Target, quinol monooxygenase YgiN from Bacteroidota: MIVYLTAVVKSKPGKSELLKSLLFELVSHSIKENACLQYELHQSSDDENVFIFHEEWASTEGLALHNSQPHLKAFVEKSAGILDGGFNIYKTNKIS

Starting antibody Fv, numbered sequentially along each chain: VH: QVQLVQSGAEVKKPGASVKVSCKAFGYTSTNYHIHWVRQAPGQGLEWVGWIFFLLGTTNYAQKFQGRVTMTRDTSISTAYMELSRLRSDDTAVYYCARKVLRQGDELRRVYWGQGTMVTVSS VL: DIQMTQSPSSVSASVGDRVTIACRASQSVSISLNWYQQRPGKAPQLLIYAASNLQSGVPSRFSGSGSGTDFTLTINSLQPEDFATYYCQQNLGDVYTFGGGTKLEIK

The two are predicted to dock like this:
Amino acid sequence: MIVYLTAVVKSKPGKSELLKSLLFELVSHSIKENACLQYELHQSSDDENVFIFHEEWASTEGLALHNSQPHLKAFVEKSAGILDGGFNIYKTNKIS
Amino acid sequence: QVQLVQSGAEVKKPGASVKVSCKAFGYTSTNYHIHWVRQAPGQGLEWVGWIFFLLGTTNYAQKFQGRVTMTRDTSISTAYMELSRLRSDDTAVYYCARKVLRQGDELRRVYWGQGTMVTVSS
Amino acid sequence: DIQMTQSPSSVSASVGDRVTIACRASQSVSISLNWYQQRPGKAPQLLIYAASNLQSGVPSRFSGSGSGTDFTLTINSLQPEDFATYYCQQNLGDVYTFGGGTKLEIK
């Protein structure tokens, strides 16, 4: 069963370019994963510090593998100190 | 709709270098990897490495570390693989390949170039 | 690099037979395992991804199973077009590895 996610991450003021570069690295690794069906990164047009992922994963197991990958752990470590809060993750069902 | 077109066959002597190109056609972003895979005559598939087109970052199989360099030119949508210090067991067809996550309603596809024969002989 | 071992290296079978091909990883790759089909003179084609998911357009007679280190490709009721070479491929992390291949020949 496909897992649909929306994830919101925000940088501290003045850190949006650094966060963007780290997010591009995360995109590189994530789109190579077998279970990754969609992995789109958007930047808010109203607030340059806000970034949004729209993700689709082939299964719960595939998402679990993604969350345990070294590149995700590396991202968490490298982004420490530049995030305003953490990831806000919304696991959703497609209703239309 | 995505098409990968590779440069033509090469004949090289041991010790030389070869550079194979892979041009992407279609309306594509730079958020993708180009993988290189080779196949010696009558042999199996061997992964050489990938390049991430947006960043130019690379990863290579351990066997090719120090002999392979992958690059790209985003302005012409072209990836390159250069293999140096060639030896006779580098004789193979070299393929480039790209995964596309979504194309319309169709999920994921892997597109392959036509292959480039590299022959290393004295 | 993670080593992938396929068995058998070749198999002879008849149209209508059930064939099973095994793939073993030197360390766990979870479900990060693909199966490719290659016909003579052609580039490989993705058959199964994430161990058990059929690629779009692949007949339902193909199935994949396994996780961790041991994986299986099964072809139920072989058809003439299924005689090809099959490769497993792990893609956990940044470095990918193919198995040695299994040539499926007509008996």

Every structure and binding outcome here is a prediction, and none comes from measurement.

## Step 1: VH 31 and 33

The first replacements are VH asparagine 31 to leucine and histidine 33 to serine. Asn31 grazes target Val27 and Ile31, while His33 hydrogen-bonds to target Ser28 and lies against Ile31 and Lys32. Predicted affinity decreases sharply, and no reliable pose emerges. Serine may be too small to stand in for the ring, though the two effects are not separated.

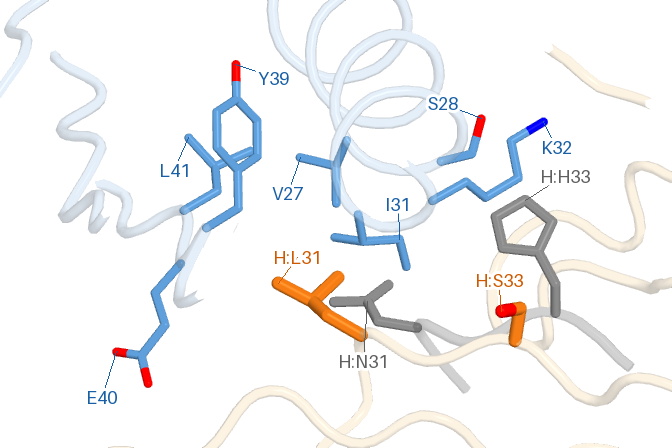
VH asparagine 31 to leucine and histidine 33 to serine (old side chains gray, new orange), with target Val27, Ser28, Ile31 and Lys32 (blue). Throughout, dashed lines are the polar contacts of just the one model drawn; the text counts only contacts that most of the models share.

## Step 2: VH 31 and 101

VH asparagine 31 to threonine accompanies VH leucine 101 to asparagine. Asn31 is peripheral, whereas Leu101 rests on target Ile31, Cys36, Leu37 and Gln38. The predicted effect is positive, and this variant becomes the template. Thr31 keeps the faint contacts with target Val27 and Ile31, Asn101 bonds to the backbone of target Ile31 and Cys36, and VH Leu107 reaches target Leu37. This step alone cannot show which replacement helps.

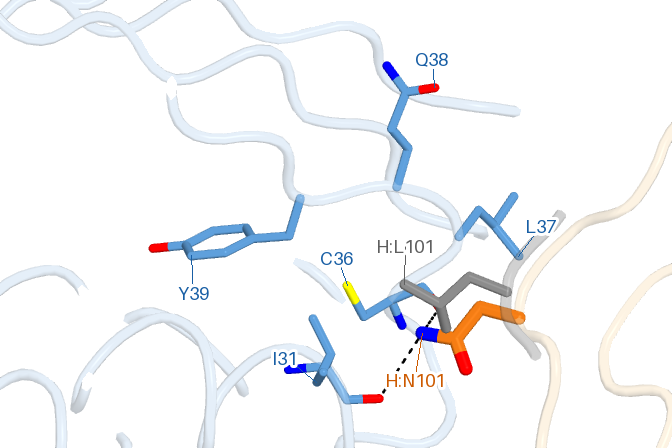
VH leucine 101 to asparagine, with target Ile31, Cys36, Leu37 and Gln38.

## Step 3: VH 33

VH histidine 33 to glutamine removes the ring touching target Ser28, Ile31 and Lys32. This is predicted to weaken binding greatly, and the antibody cannot be placed with confidence. Because glutamine can also form hydrogen bonds, the ring's shape probably matters.

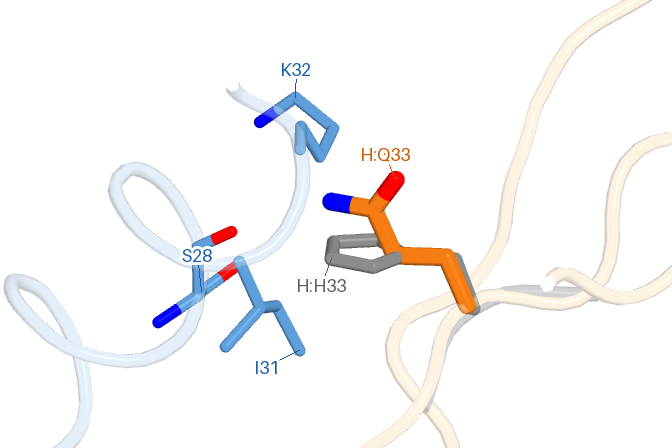
VH histidine 33 to glutamine, overlaid on the template's pose, with target Ser28, Ile31 and Lys32.

## Step 4: VH 55 and 99

This step changes VH leucine 55 to arginine and lysine 99 to aspartate. Leu55 contacts target Phe24 and Glu25, and Lys99 bonds to the backbone of target Ile31 and Lys32. The modelled interface deteriorates. Arg55 retains target Phe24 and bonds to Ser21, but Asp99 makes no lasting contact, plausibly because a carboxylate cannot donate hydrogen bonds to backbone carbonyls.

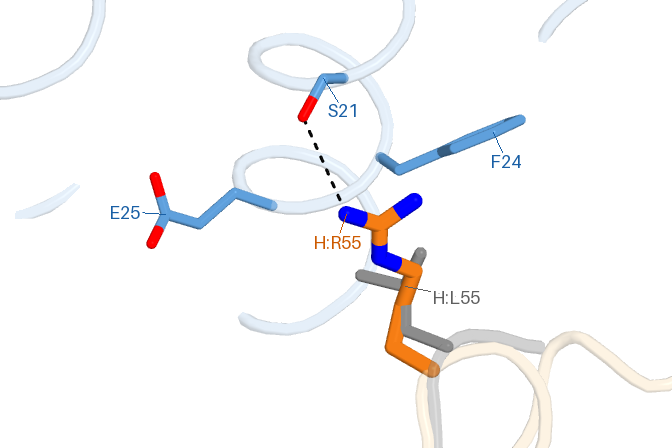
VH leucine 55 to arginine, with target Ser21, Phe24 and Glu25.

## Step 5: VH 52 and 54

VH phenylalanine 52 to methionine and leucine 54 to phenylalanine alter residues touching target Ser28 and Phe24, respectively. The predicted effect is strongly negative. Met52 contacts target Ser28 and His29, but neither Phe54 nor VH Leu55 holds target Phe24, and VH His33 loses its bond to target Ser28. Together the replacements seem to disturb the fit against this helix.

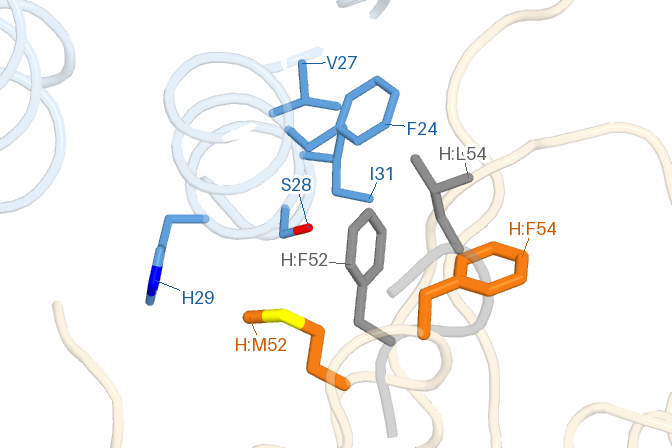
VH phenylalanine 52 to methionine and leucine 54 to phenylalanine, with target Phe24, Ser28 and His29.

## Step 6: VH 101 and VL 31

VH asparagine 101 to phenylalanine is paired with VL isoleucine 31 to arginine. The asparagine bonds to the target backbone, and the isoleucine brushes target Asn34 and Leu65. The pair is predicted to diminish binding. Phe101 lies against target Ile31, Cys36 and Leu37, Arg31 only skims target Asn34, and VH Lys99 loses its bond to target Lys32. Either the bulk or the added charge could be responsible.

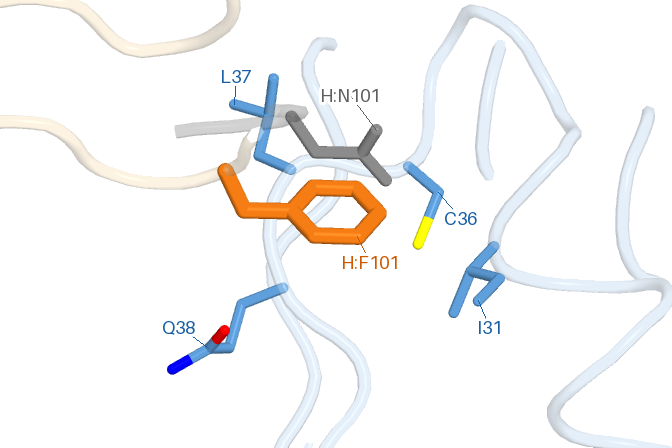
VH asparagine 101 to phenylalanine, with target Ile31, Cys36 and Leu37.

## Step 7: VH 33 and VL 96

The replacements are VH histidine 33 to serine and VL tyrosine 96 to glutamine. His33 engages target Ser28, Ile31 and Lys32, the last of which Tyr96 touches lightly. Predicted affinity decreases steeply, with no dependable pose. Given step 3, losing the histidine is probably explanation enough.

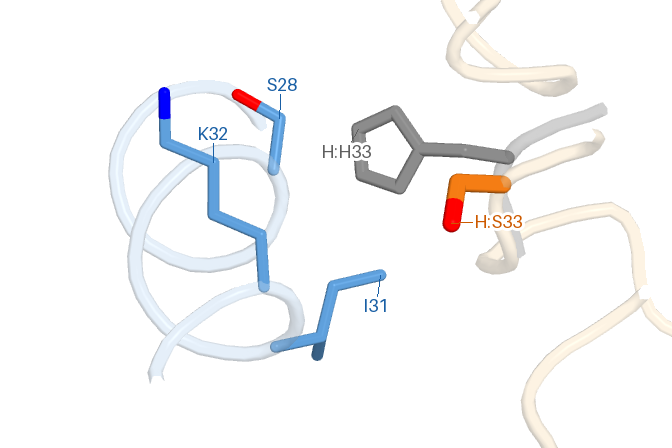
VH histidine 33 to serine, with target Ser28, Ile31 and Lys32.

## Step 8: VH 52

VH phenylalanine 52 to leucine replaces the ring resting on target Ser28. The modelled interface deteriorates markedly. Leu52 still touches that serine, but VH His33 no longer bonds to it, and VH Leu55 leaves target Phe24 and Glu25. The phenyl ring may help position its neighbours.

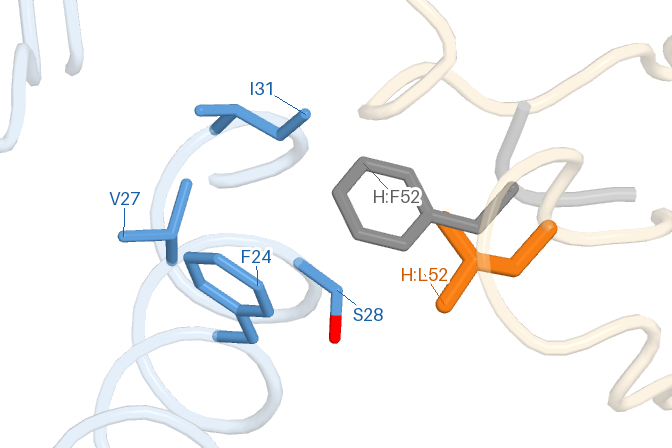
VH phenylalanine 52 to leucine, with target Phe24, Val27, Ser28 and Ile31.

## Step 9: VH 101

VH asparagine 101 to leucine restores the starting residue at a site bonded to the backbone of target Ile31 and Cys36. Predicted affinity is essentially unchanged, and the template keeps Asn101. Leucine's nonpolar contacts with target Ile31, Cys36 and Leu37 apparently offset the lost bonds. The gain in step 2 therefore probably owes more to VH Thr31, although its faint contacts do not explain why.

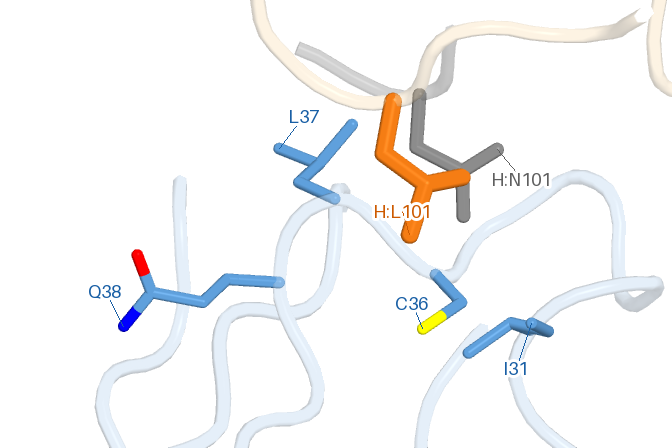
VH asparagine 101 to leucine, with target Ile31, Cys36 and Leu37.

## Step 10: VH 52 and 108

VH phenylalanine 52 to tyrosine comes with VH arginine 108 to aspartate. Phe52 touches target Ser28, and Arg108 bonds to the backbone of target Asn34 and Cys36. The predicted effect is negative. Tyr52 stays on the serine, but Asp108 disengages, and the VH His33 and Leu55 contacts lost in step 8 disappear again. Both replacements may contribute.

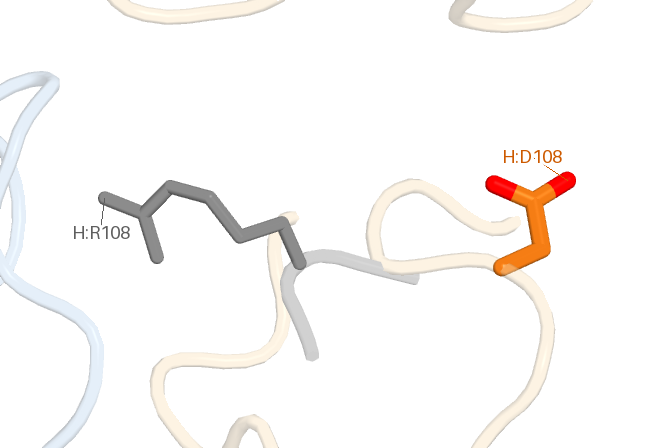
VH arginine 108 to aspartate, with the template overlaid on the new pose and no target residue near enough to draw.

## Step 11: VH 99

VH lysine 99 to histidine removes an amine bonded to the backbone of target Ile31 and Lys32. The replacement is predicted to strengthen binding and enters the template. His99 has no persistent target contact, but VH Arg108 now bonds to the backbone of target Lys32. A compact, largely neutral residue may sit more comfortably near these positive side chains.

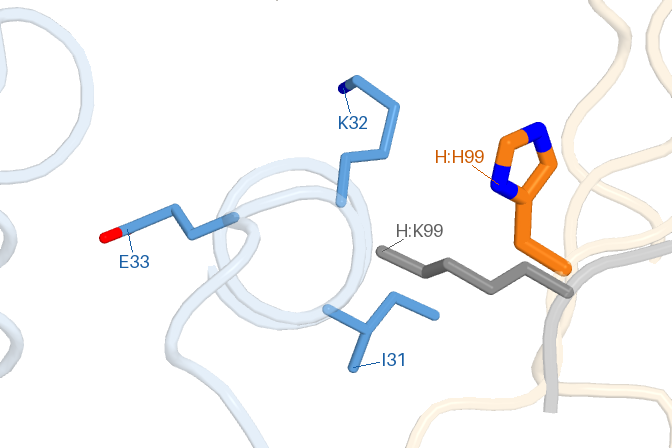
VH lysine 99 to histidine, with target Ile31, Lys32 and Glu33.

## Step 12: VH 108 and VL 33

This step combines VH arginine 108 to asparagine with VL leucine 33 to glutamine. Arg108 bonds to the backbone of target Lys32, Glu33 and Cys36 and leans on Asn34, which VL Leu33 grazes. Predicted affinity increases substantially, and both replacements are carried forward.

Asn108 bonds to the backbone and side chain of target Asn34, while Gln33 makes no stable contact. VL Tyr49 meets target Asn34 as VL Asn34 and Ala50 release it, and VH His99 bonds to the backbone of target Ile31. A short amide may suit this target loop, although neither replacement is tested alone.

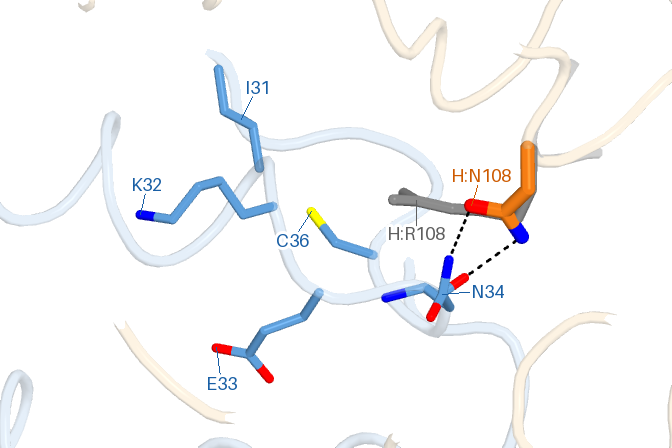
VH arginine 108 to asparagine, with target Lys32, Glu33, Asn34 and Cys36.

## Step 13: VH 99 and VL 53

VH histidine 99 to arginine is joined by VL asparagine 53 to serine. His99 bonds to the backbone of target Ile31, whereas Asn53 has no regular target partner. The combination is predicted to weaken binding. Arg99 keeps that bond and adds one to the backbone of target Lys32, but VH Asn101 loses its packing against target Ile31. A long, positive side chain beside the target's lysine may cost more than the extra bond returns.

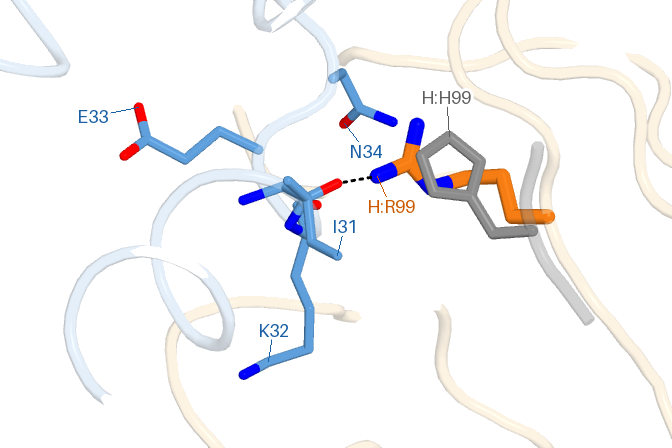
VH histidine 99 to arginine, with target Ile31, Lys32, Glu33 and Asn34.

## Step 14: VL 92 and 95

The replacements are VL leucine 92 to glutamine and valine 95 to threonine. Only Leu92 reaches the target, just brushing Gln69. Predicted affinity decreases. Neither new residue holds a target contact, and VH His99 loses its backbone bond. Any effect seems indirect, and the contacts leave its cause unclear.

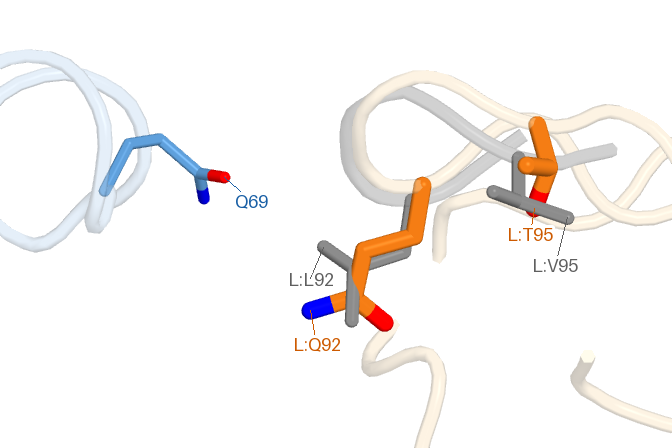
VL leucine 92 to glutamine and valine 95 to threonine, with target Gln69.

## Step 15: VH 52

VH phenylalanine 52 to tyrosine, now alone, adds a hydroxyl to the ring on target Ser28. This is predicted to diminish binding. Tyr52 touches target Ser28 and Ile31, yet VH His99 loses its bond to the latter. Tyrosine appears less disruptive than leucine, suggesting that the site prefers an aromatic ring but accommodates the hydroxyl poorly.

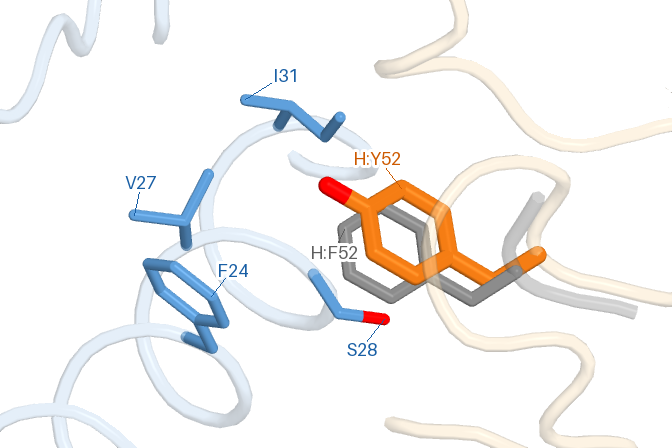
VH phenylalanine 52 to tyrosine, with target Phe24, Val27, Ser28 and Ile31.

## Step 16: VH 31 and VL 96

VH threonine 31 to isoleucine accompanies VL tyrosine 96 to tryptophan. Thr31 skims target Val27 and Ile31, and Tyr96 lies against target Lys32. The modelled interface deteriorates severely. The new isoleucine remains peripheral, Trp96 loses the lysine contact, and VH His99 and Asn108 give up their backbone bonds. The larger ring may unsettle nearby residues, though the isoleucine could also contribute.

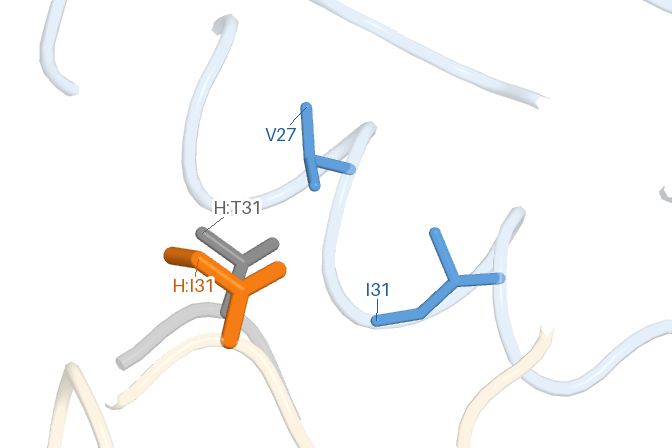
VH threonine 31 to isoleucine, with target Val27 and Ile31.

## Step 17: VH 108 and VL 49

VH asparagine 108 to leucine and VL framework tyrosine 49 to leucine both alter partners of target Asn34. The predicted effect is large and negative. Leu49 still touches that residue, but Leu108 disengages, and VH His99 loses its backbone bond. Leucine's inability to reproduce the amide's hydrogen bonds is a plausible cause, though it is not isolated.

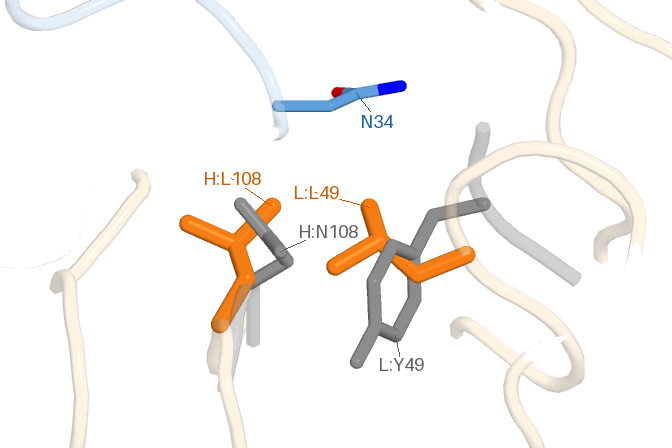
VH asparagine 108 to leucine and VL tyrosine 49 to leucine, with target Asn34.

## What the predictions favor

The best variant is the template from step 12, with far higher predicted affinity than the start. It carries VH Thr31, His99, Asn101 and Asn108, together with VL Gln33.

Its sequence: VH: QVQLVQSGAEVKKPGASVKVSCKAFGYTSTTYHIHWVRQAPGQGLEWVGWIFFLLGTTNYAQKFQGRVTMTRDTSISTAYMELSRLRSDDTAVYYCARHVNRQGDELNRVYWGQGTMVTVSS VL: DIQMTQSPSSVSASVGDRVTIACRASQSVSISQNWYQQRPGKAPQLLIYAASNLQSGVPSRFSGSGSGTDFTLTINSLQPEDFATYYCQQNLGDVYTFGGGTKLEIK

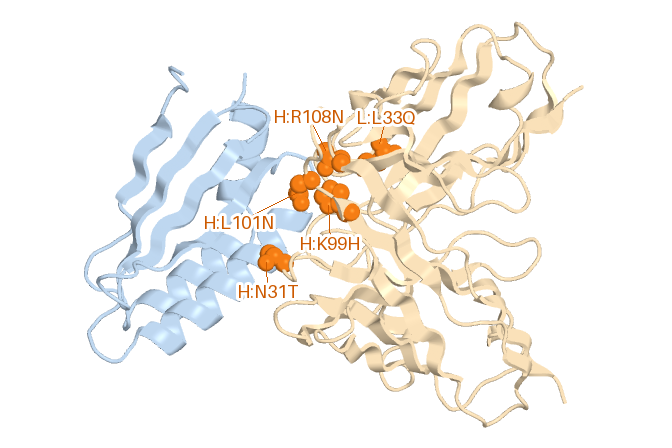
The final complex, with the target pale blue, the binder pale orange and side chains that differ from the start as orange spheres.

Along the target helix from Phe24 to Lys32, the predictions favor histidine at VH 33 and phenylalanine at VH 52, both against target Ser28, with VH Leu54 and Leu55 covering target Phe24. Target Lys32 is met by the aromatic VH Trp50 and VL Tyr96 and forms a salt bridge with VL Asp94.

Along the following loop and strand, they favor compact hydrogen-bonding side chains: VH His99 at the backbone of target Ile31, and VH Asn108 and VL Asn91 at target Asn34. VH 101 accepts asparagine or leucine, VH Leu107 covers target Leu37, and VH Arg102 pairs with target Glu56. At the rim, threonine appears preferable at VH 31.

The predictions argue most directly against replacing VH His33 or Phe52. Paired replacements also suggest avoiding charged residues at VH 99 and 108, leucine at VH 108 and tryptophan at VL 96.